# Mutating a minibinder against a Woesebacteria KH domain-containing protein

The starting design is an 81-residue helical minibinder that rests its first and fourth helices against a largely helical face of the target, a KH domain-containing protein from Candidatus Woesebacteria bacterium. All structures and binding outcomes here are computational predictions, and none has been measured.

Target sequence: MEELLKFIISSIIPGKDVTISKEETEDGLITFYIKPNSEDAGILIGKGGKVIKSISQILKIKATLMKKRIILKVVSENQEN

Starting design: EKKVYNNLIFLLIRIAARLLKEAPGDEAKEIKKIIKALKKLKKQNPKEQKKGLAKLLKKKKNKKFLKRIIKLYKFIEEIIQ

A model of the two together, with the target as the first chain:
């Protein structure tokens, strides 16, 4: 799942590093935290969230086969200091 | 299942659009043709989308500049048949 997520993101936002981390709870929920540059966050989310939703739907097919639930969260690196 | 191909085609269009921004003229022309074909497929039912994607991408697997498009397509086909 993480490998597929990294591949899709790097294909949409080529040439830049995007930090991806995950947390898994004991009940089988995996939350992926996606930390793009501020410039790339809009691209990753897309109009009406359609880009990130499409990525999520693709990943959910794999997740269901593994009996896992997933959430994707796009996280801003900037805390407004 | 119905949304899988629609979401895949949507993401392939986004990936192709990113590749187009950096592509030299001859590659750009081919990428533009791929985007046009993908947009047409997006309006079709899942059976026609599956068939049309296979036809569109089958002869392009040896083209390095399309590697990301081909790899995502193959990965999803392996998951959903």
């Amino acid at each position: 799942m993480e490998e597929l997520l990294k591949f899709i993101i790097s294909s949409i936002i080529p040439g830049k590093d995007v930090t991806i981390s995950k947390e898994e709870t004991e009940d089988g929920l995996i939350t992926f935290y996606i930390k793009p540059n501020s410039e790339d966050a809009g691209i990753l989310i897309g109009k009406g969230g359609k880009v990130i939703k499409s990525i999520s739907q693709i990943l959910k097919i794999k997740a269901t086969l593994m009996k896992k639930r997933i959430i994707l969260k796009v996280v801003s690196e900037n805390q407004e200091n | 299942e119905k949304k899988v191909y629609n979401n895949l085609i949507f993401l392939l269009i986004r990936i192709a659009a990113r590749l187009l921004k950096e592509a030299p003229g001859d590659e750009a022309k081919e990428i533009k043709k791929i985007i046009k074909a993908l947009k047409k497929l997006k309006k079709q039912n899942p059976k026609e989308q599956k068939k049309g994607l296979a036809k569109l991408l089958k002869k392009k697997k040896n083209k390095k500049f399309l590697k990301r498009i081909i790899k995502l397509y193959k990965f999803i086909e392996e998951i959903i048949q």

On binder helix 1, Asn7 hydrogen-bonds to target Ser54, Phe10 lies against target Lys50, Val51 and Ser54, and Leu11 meets target Ser54 and Ile55. On helix 4, Arg68 hydrogen-bonds to target Ser10 and Ser11, while Leu72 and Phe75 cover target Leu4, Phe7 and Ile8. Each mutant is built from and compared with the reference, the best design up to that point. Mutations are always in the binder.

## 1. Leu11 and Leu72

Changing leucine 11 to alanine and leucine 72 to isoleucine is predicted to greatly diminish binding. The mutant cannot be placed reliably on the target. Alanine may be too short to reach target Ile55, and isoleucine, which branches nearer the backbone, may fit target Phe7 and Ile8 differently.

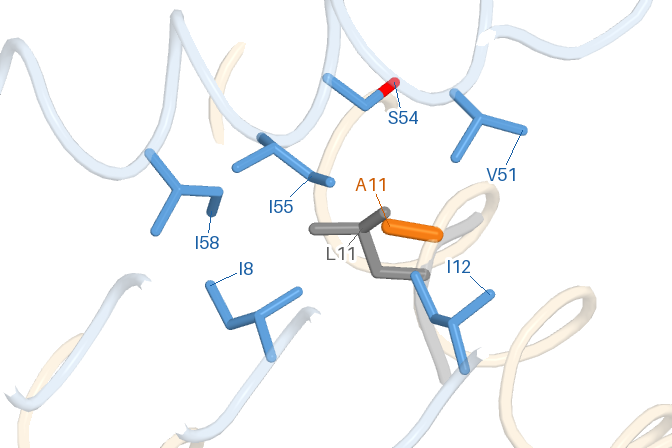
Leucine 11 to alanine, overlaid on the reference pose, with the old side chain gray, the new one orange and target residues, including Ser54 and Ile55, blue. The close-ups each come from a single predicted structure, whose polar contacts are dashed; a bond that most other predictions lack is treated as absent in the text.

## 2. Leu11 and Leu72

With leucine 11 to isoleucine and leucine 72 to glutamine, the modelled interaction gets much weaker. Ile11 exchanges target Ile55 for Ile12 and Ile58. Gln72 keeps target Phe7 but loses Ile8, and binder Arg68 loses its hydrogen bonds to both target serines. A polar amide probably suits this hydrophobic patch poorly, though either mutation could be responsible.

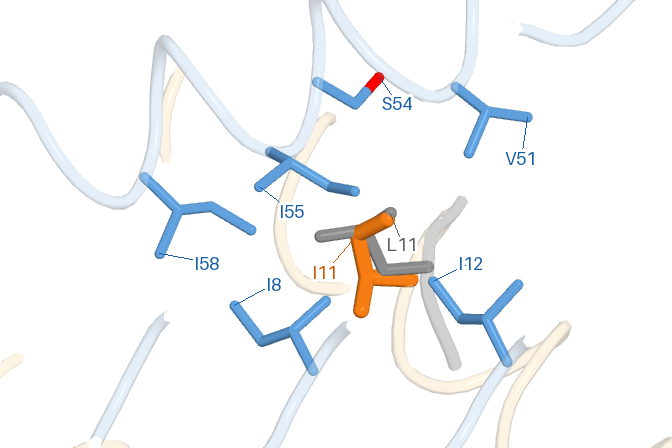
Leucine 11 to isoleucine, near target Ile12, Ser54, Ile55 and Ile58.

## 3. Asn7 and Phe10

Asparagine 7 to glutamine with phenylalanine 10 to leucine ranks far worse. Both original residues touch target Ser54, and the longer glutamine might misplace the hydrogen bond there. The mutant's position is too uncertain to confirm this.

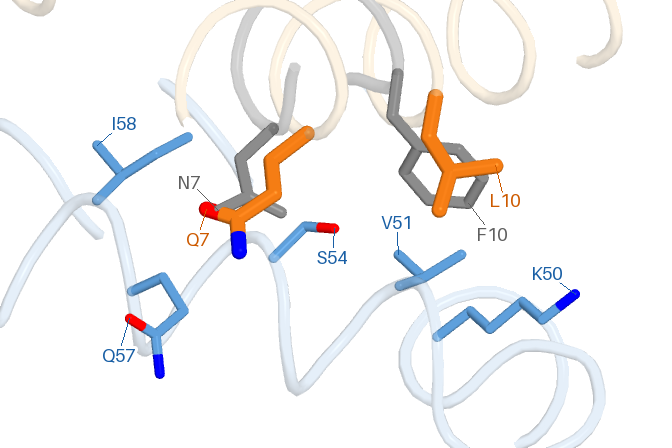
Asparagine 7 to glutamine and phenylalanine 10 to leucine, near target Lys50, Val51, Ser54 and Ile58.

## 4. Phe10 and Ile76

The predicted effect of phenylalanine 10 to glutamine and isoleucine 76 to serine is strongly negative, and no dependable binding arrangement emerges. Polar groups replace hydrophobic side chains that lay against target Val51 and Ile58, respectively, which may loosen both helices at once.

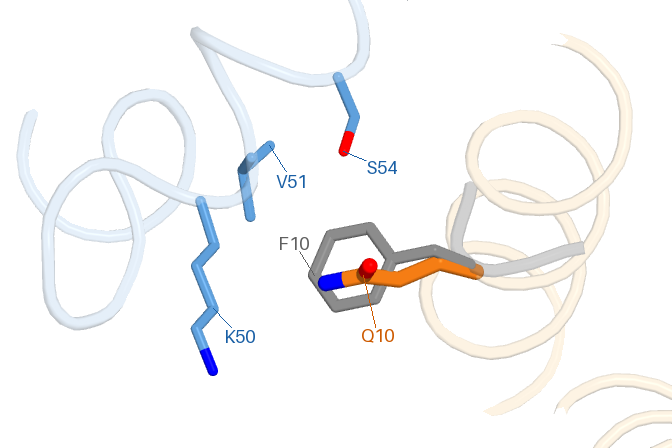
Phenylalanine 10 to glutamine, overlaid on the reference pose beside target Lys50, Val51 and Ser54.

## 5. Leu11 and Phe75

The mutant with leucine 11 to phenylalanine and phenylalanine 75 to leucine is predicted to bind far worse. Its placement is unresolved. A rigid ring may crowd the space beside target Ser54 and Ile55, while the smaller Leu75 may cover target Leu4 less well.

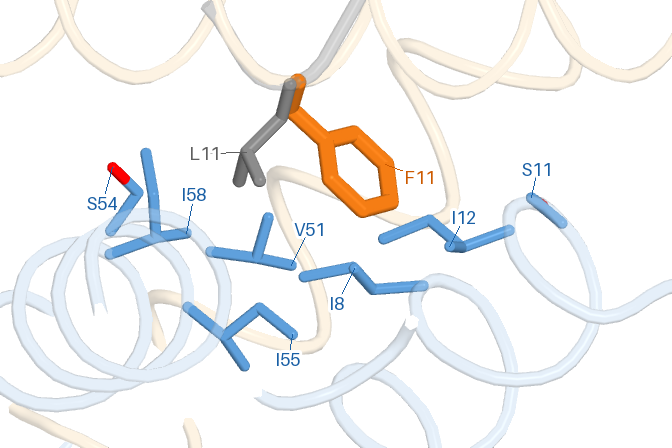
Leucine 11 to phenylalanine, overlaid on the reference pose among target Ile8, Ile12, Ser54 and Ile55.

## 6. Phe10 and Arg14

Phenylalanine 10 to valine with arginine 14 to threonine is predicted to boost binding, and this mutant becomes the reference. Val10 keeps target Lys50 and Ser54 but releases Val51. Thr14 only grazes target Ile12 and Val51, the latter previously contacted by the arginine. Binder Arg68 trades its earlier hydrogen bonds for one to the backbone of target Ser11, and binder Ile79 gains target Leu4. Two smaller side chains may let helix 1 settle more comfortably, but their contributions cannot be separated.

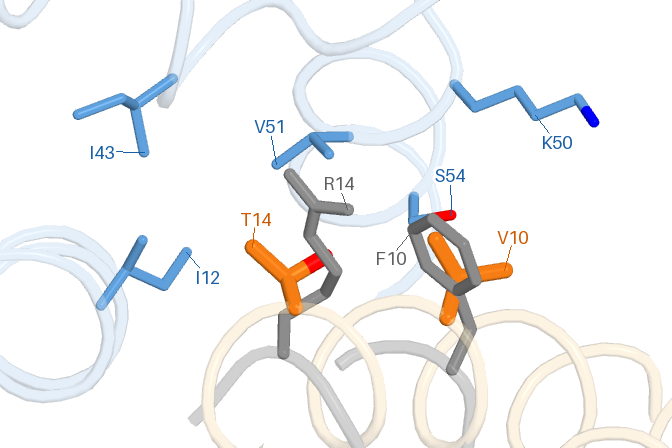
Phenylalanine 10 to valine and arginine 14 to threonine, near target Ile12, Lys50, Val51 and Ser54.

## 7. Ile15 and Arg18

Isoleucine 15 to leucine with arginine 18 to histidine ranks worse. Leu15 retains target Ser11 but loses Ile12. Arg18 lies against target Ile12 and Ile43 and hydrogen-bonds to the Ile12 backbone, whereas His18 merely brushes them. Binder Arg68 also loses its backbone hydrogen bond. Thinner coverage of target Ile12 is a plausible cause.

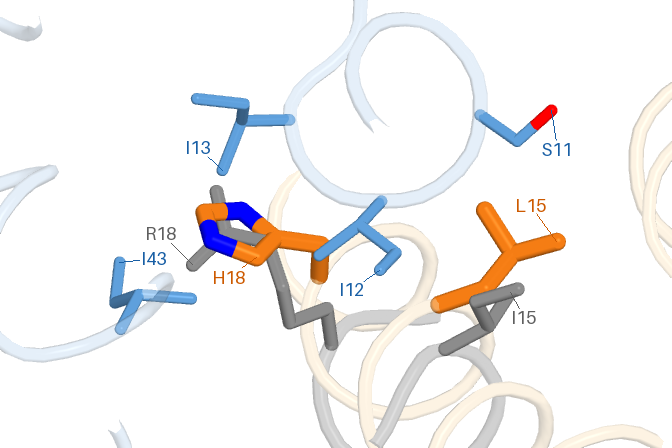
Isoleucine 15 to leucine and arginine 18 to histidine, near target Ser11, Ile12 and Ile43.

## 8. Arg18 and Leu72

The modelled interaction gets far weaker with arginine 18 to leucine and leucine 72 to threonine. No trustworthy pose is available to explain it. The small, polar threonine probably covers target Phe7 and Ile8 poorly, and leucine has no polar tip to offer the backbone of target Ile12.

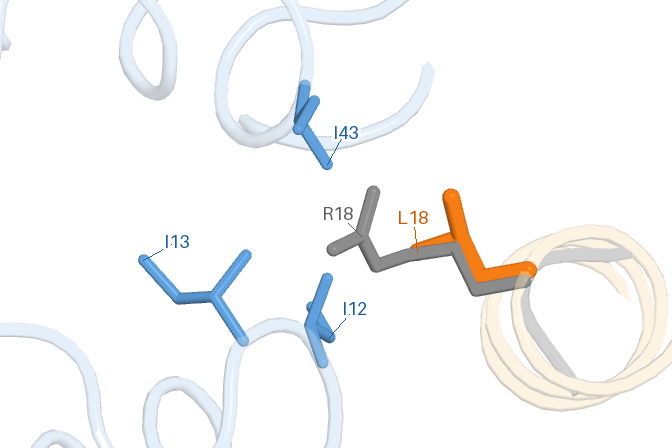
Arginine 18 to leucine, overlaid on the reference pose beside target Ile12, Ile13 and Ile43.

## 9. Thr14 and Arg18

Threonine 14 to alanine with arginine 18 to glutamate is predicted to diminish binding sharply. Ala14 skims target Ile12 and Val51 much as threonine does. Glu18 keeps target Ile43 but loses both the contact and the hydrogen bond with Ile12. A carboxylate may be unwelcome beside these isoleucines, although the smaller residue at 14 could also matter.

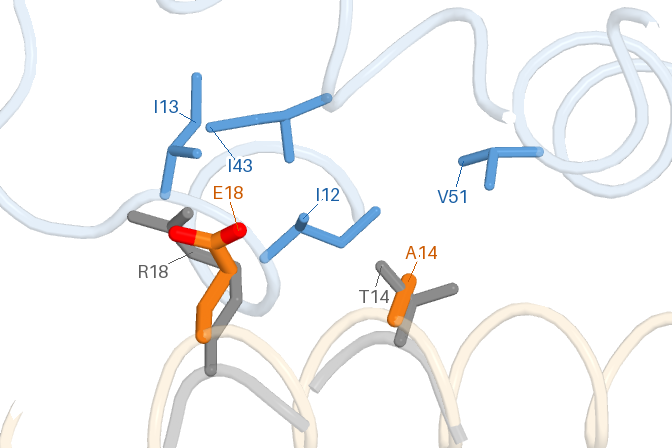
Threonine 14 to alanine and arginine 18 to glutamate, near target Ile12, Ile43 and Val51.

## 10. Leu11 and Arg18

Leucine 11 to tyrosine with arginine 18 to lysine ranks far worse, leaving the binder's position in doubt. Lysine preserves the charge at 18, while tyrosine puts a large ring where leucine meets target Ser54, Ile55 and Ile58. As in mutant 5, crowding is a possible explanation.

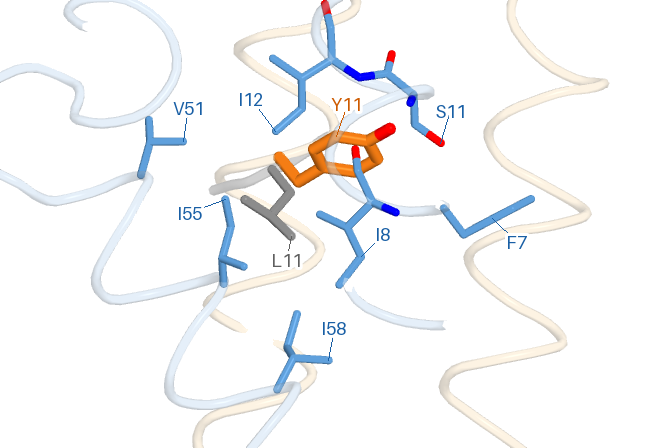
Leucine 11 to tyrosine, overlaid on the reference pose among target Ile8, Ile12, Ile55 and Ile58.

## 11. Arg68 and Phe75

For arginine 68 to tyrosine and phenylalanine 75 to leucine, the predicted effect is strongly negative. Tyr68 rests against target Ser11 but lacks the arginine's backbone hydrogen bond and its contact with target Pro14. Leu75 still meets target Leu4 and Phe7. The contacts point to position 68, yet Leu75 also appears in mutant 5 and cannot be cleared.

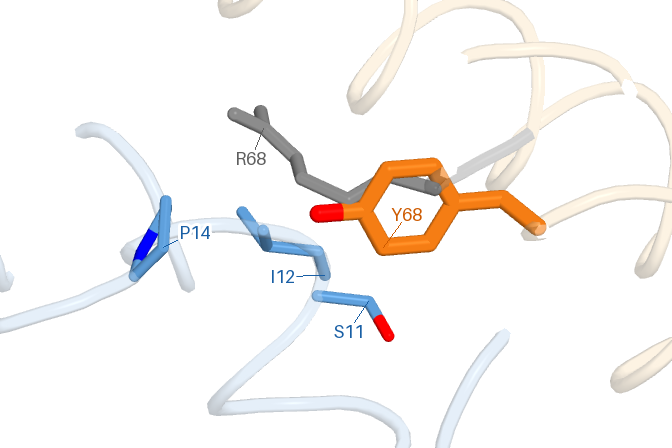
Arginine 68 to tyrosine, near target Ser11, Ile12 and Pro14.

## 12. Leu11 and Thr14

With leucine 11 to glutamine and threonine 14 to serine, the design is predicted to bind much worse, and it finds no well-defined placement. Glutamine would bring an amide against target Ile55 and Ile58, probably a costly place for one. Serine removes a methyl group near target Ile12 and Val51.

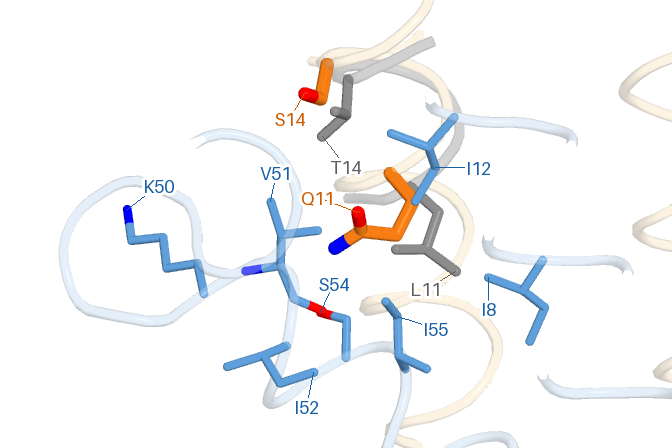
Leucine 11 to glutamine and threonine 14 to serine, overlaid on the reference pose near target Ile12, Val51 and Ile55.

## 13. Asn7 and Phe75

Asparagine 7 to histidine with phenylalanine 75 to methionine makes the modelled interaction stronger, and both mutations pass into the reference. His7 keeps the hydrogen bond to target Ser54 and the contacts with Gln57 and Ile58. Met75 still covers target Leu4 and Phe7. Elsewhere, binder Leu11 gains target Ile8, Thr14 closes on target Ile12, and Arg68 gives up its backbone bond and meets target Phe7. Flexible methionine may allow a snugger fit, but the unchanged contacts at the mutated sites do not identify the cause.

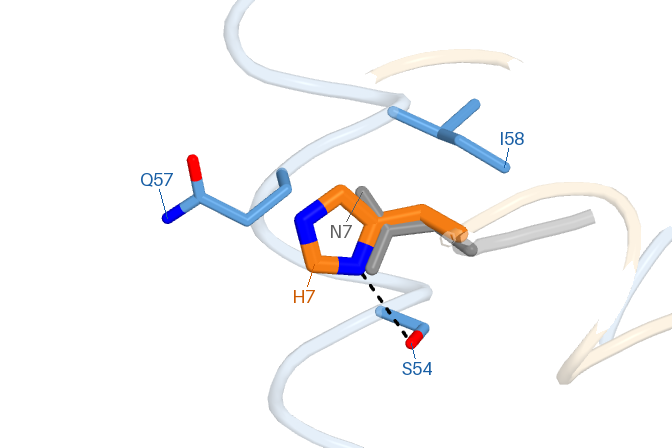
Asparagine 7 to histidine, near target Ser54, Gln57 and Ile58.

## 14. Glu1 and Arg18

The mutant with glutamate 1 to serine and arginine 18 to glutamine ranks better and becomes the reference. Position 1, in a loop, has no lasting target contact either way. Gln18 stays against target Ile12 and Ile43 without the backbone hydrogen bond, so that bond appears dispensable. A neutral side chain that reaches both isoleucines may suit the site, though the contacts show no gain and Ser1 could contribute indirectly.

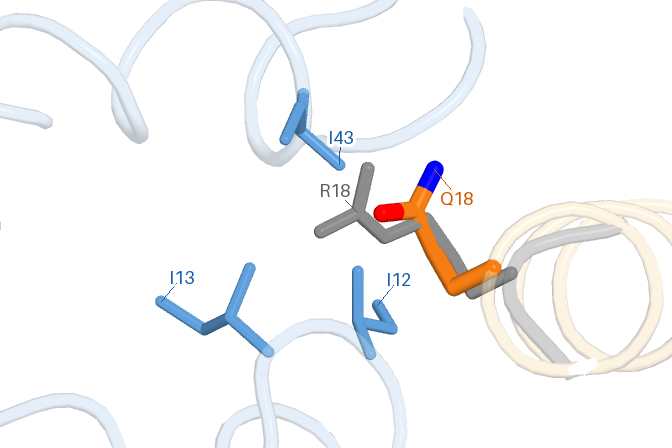
Arginine 18 to glutamine, near target Ile12, Ile13 and Ile43.

## 15. Ala37 and Leu57

Alanine 37 to glycine with leucine 57 to isoleucine leaves predicted binding about the same, and the reference stands. These positions, on binder helices 2 and 3, make no persistent target contact before or after, which probably explains the tolerance.

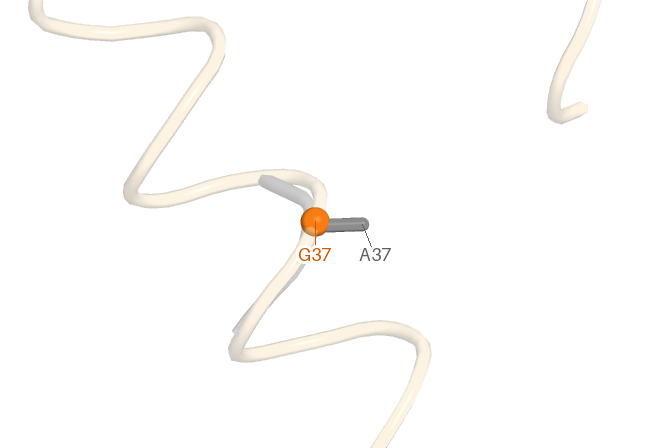
Alanine 37 to glycine, with no target residue close enough to be drawn.

## 16. His7 and Lys42

The predicted effect of histidine 7 to phenylalanine and lysine 42 to glycine is roughly neutral, so neither is kept. The new phenylalanine touches target Ser54, Gln57 and Ile58 but cannot form the hydrogen bond. Gly42 removes a positive charge near target Lys50. Either both changes matter little, or relief of repulsion offsets the lost bond.

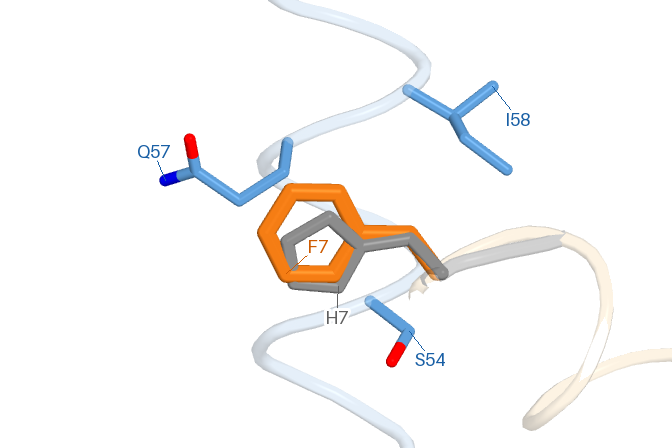
Histidine 7 to phenylalanine, near target Ser54, Gln57 and Ile58.

## 17. Leu11 and Thr14

Leucine 11 to methionine with threonine 14 to serine is predicted to bind far worse. Met11 retains target Ile8, Ser54 and Ile55 and adds Ile58. Ser14, however, makes only glancing contact with target Ile12 and Val51, and binder Gln18 loses Ile12. Threonine's methyl group may help seal this patch, although methionine could also fit less well than its contacts suggest.

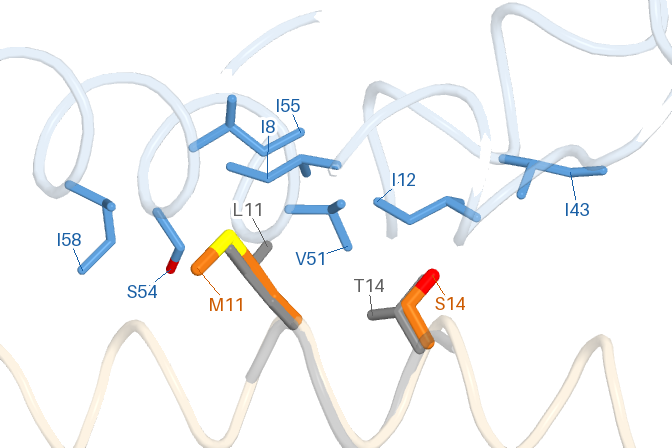
Leucine 11 to methionine and threonine 14 to serine, near target Ile8, Ile12, Val51 and Ile55.

## 18. Leu8 and Arg68

With leucine 8 to phenylalanine and arginine 68 to glycine, the modelled interaction gets much weaker. Position 8 only grazes target Ile58 in either form. In this reference, Arg68 lies against target Phe7 and hydrogen-bonds to Ser10 and Ser11. Glycine loses those bonds and most of the contact, and may destabilize helix 4, making it the likelier cause.

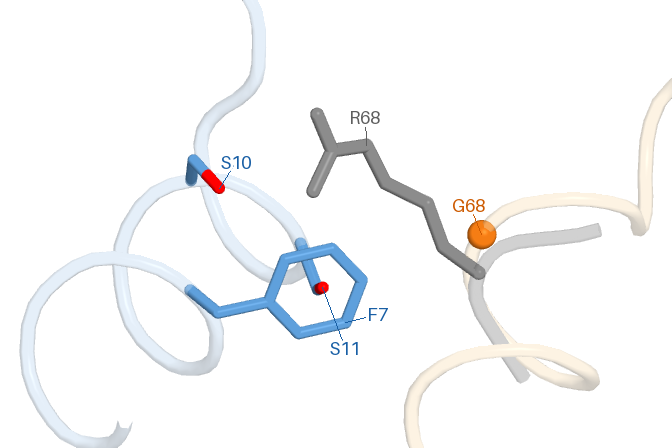
Arginine 68 to glycine, near target Phe7, Ser10 and Ser11.

## 19. Val4 and Lys42

Valine 4 to isoleucine with lysine 42 to glutamate ranks about level with the reference and is not carried forward. Ile4 keeps target Ile61 and adds Ile58, while Glu42 replaces a like-charge pairing with a salt bridge to target Lys50. These apparent gains bring no clear predicted benefit, perhaps because water competes for the charged pair.

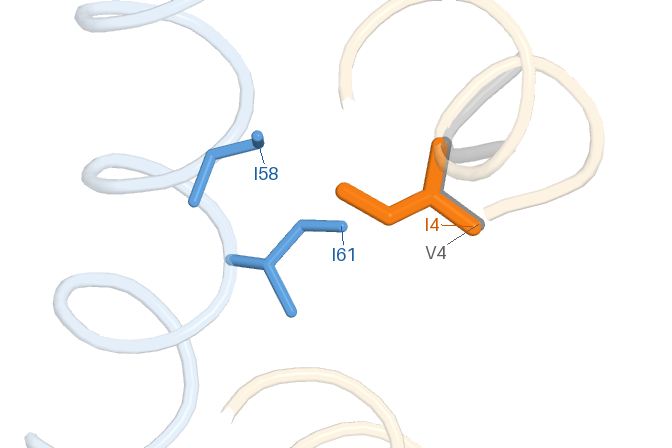
Valine 4 to isoleucine, near target Ile58 and Ile61.

## The resulting design and what the target favors

Mutant 14 is the best design overall. It carries Ser1, His7, Val10, Thr14, Gln18 and Met75, has a confidently modelled interface, and is predicted to bind far better than the start.

Final design: SKKVYNHLIVLLITIAAQLLKEAPGDEAKEIKKIIKALKKLKKQNPKEQKKGLAKLLKKKKNKKFLKRIIKLYKMIEEIIQ

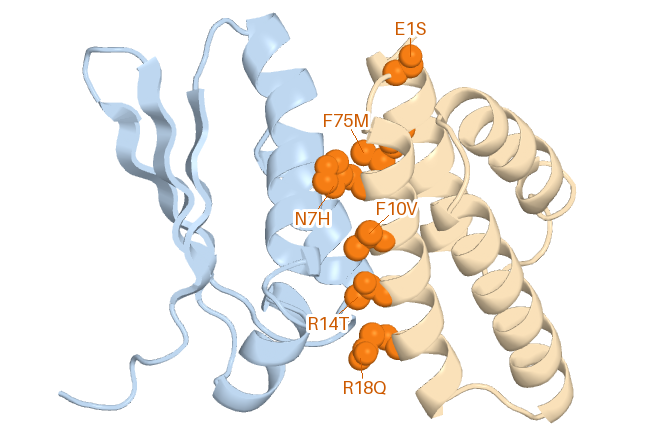
The final complex, with the target pale blue, the binder pale orange and side chains that differ from the start shown as orange spheres.

The predictions favor a hydrophobic center on the binder: Leu11 against target Ile8 and Ile55, with Leu72, Met75 and Ile76 covering target Leu4, Phe7, Ile8 and Ile58. Along helix 1 they favor compact Val10 and Thr14, with Ile15 and neutral Gln18 against target Ile12. Arg68 supplies a long hydrogen-bond donor for target Ser10 and Ser11. Position 7 accepts a ring beside target Ser54, while positions 4 and 42 appear permissive.

Since the mutations come in pairs, each preference is an inference. The predictions argue against replacing Leu11, Leu72 or Arg68, even conservatively in the case of the leucines. They also disfavor polar residues in the hydrophobic center, serine or alanine at 14, and a negative charge at 18.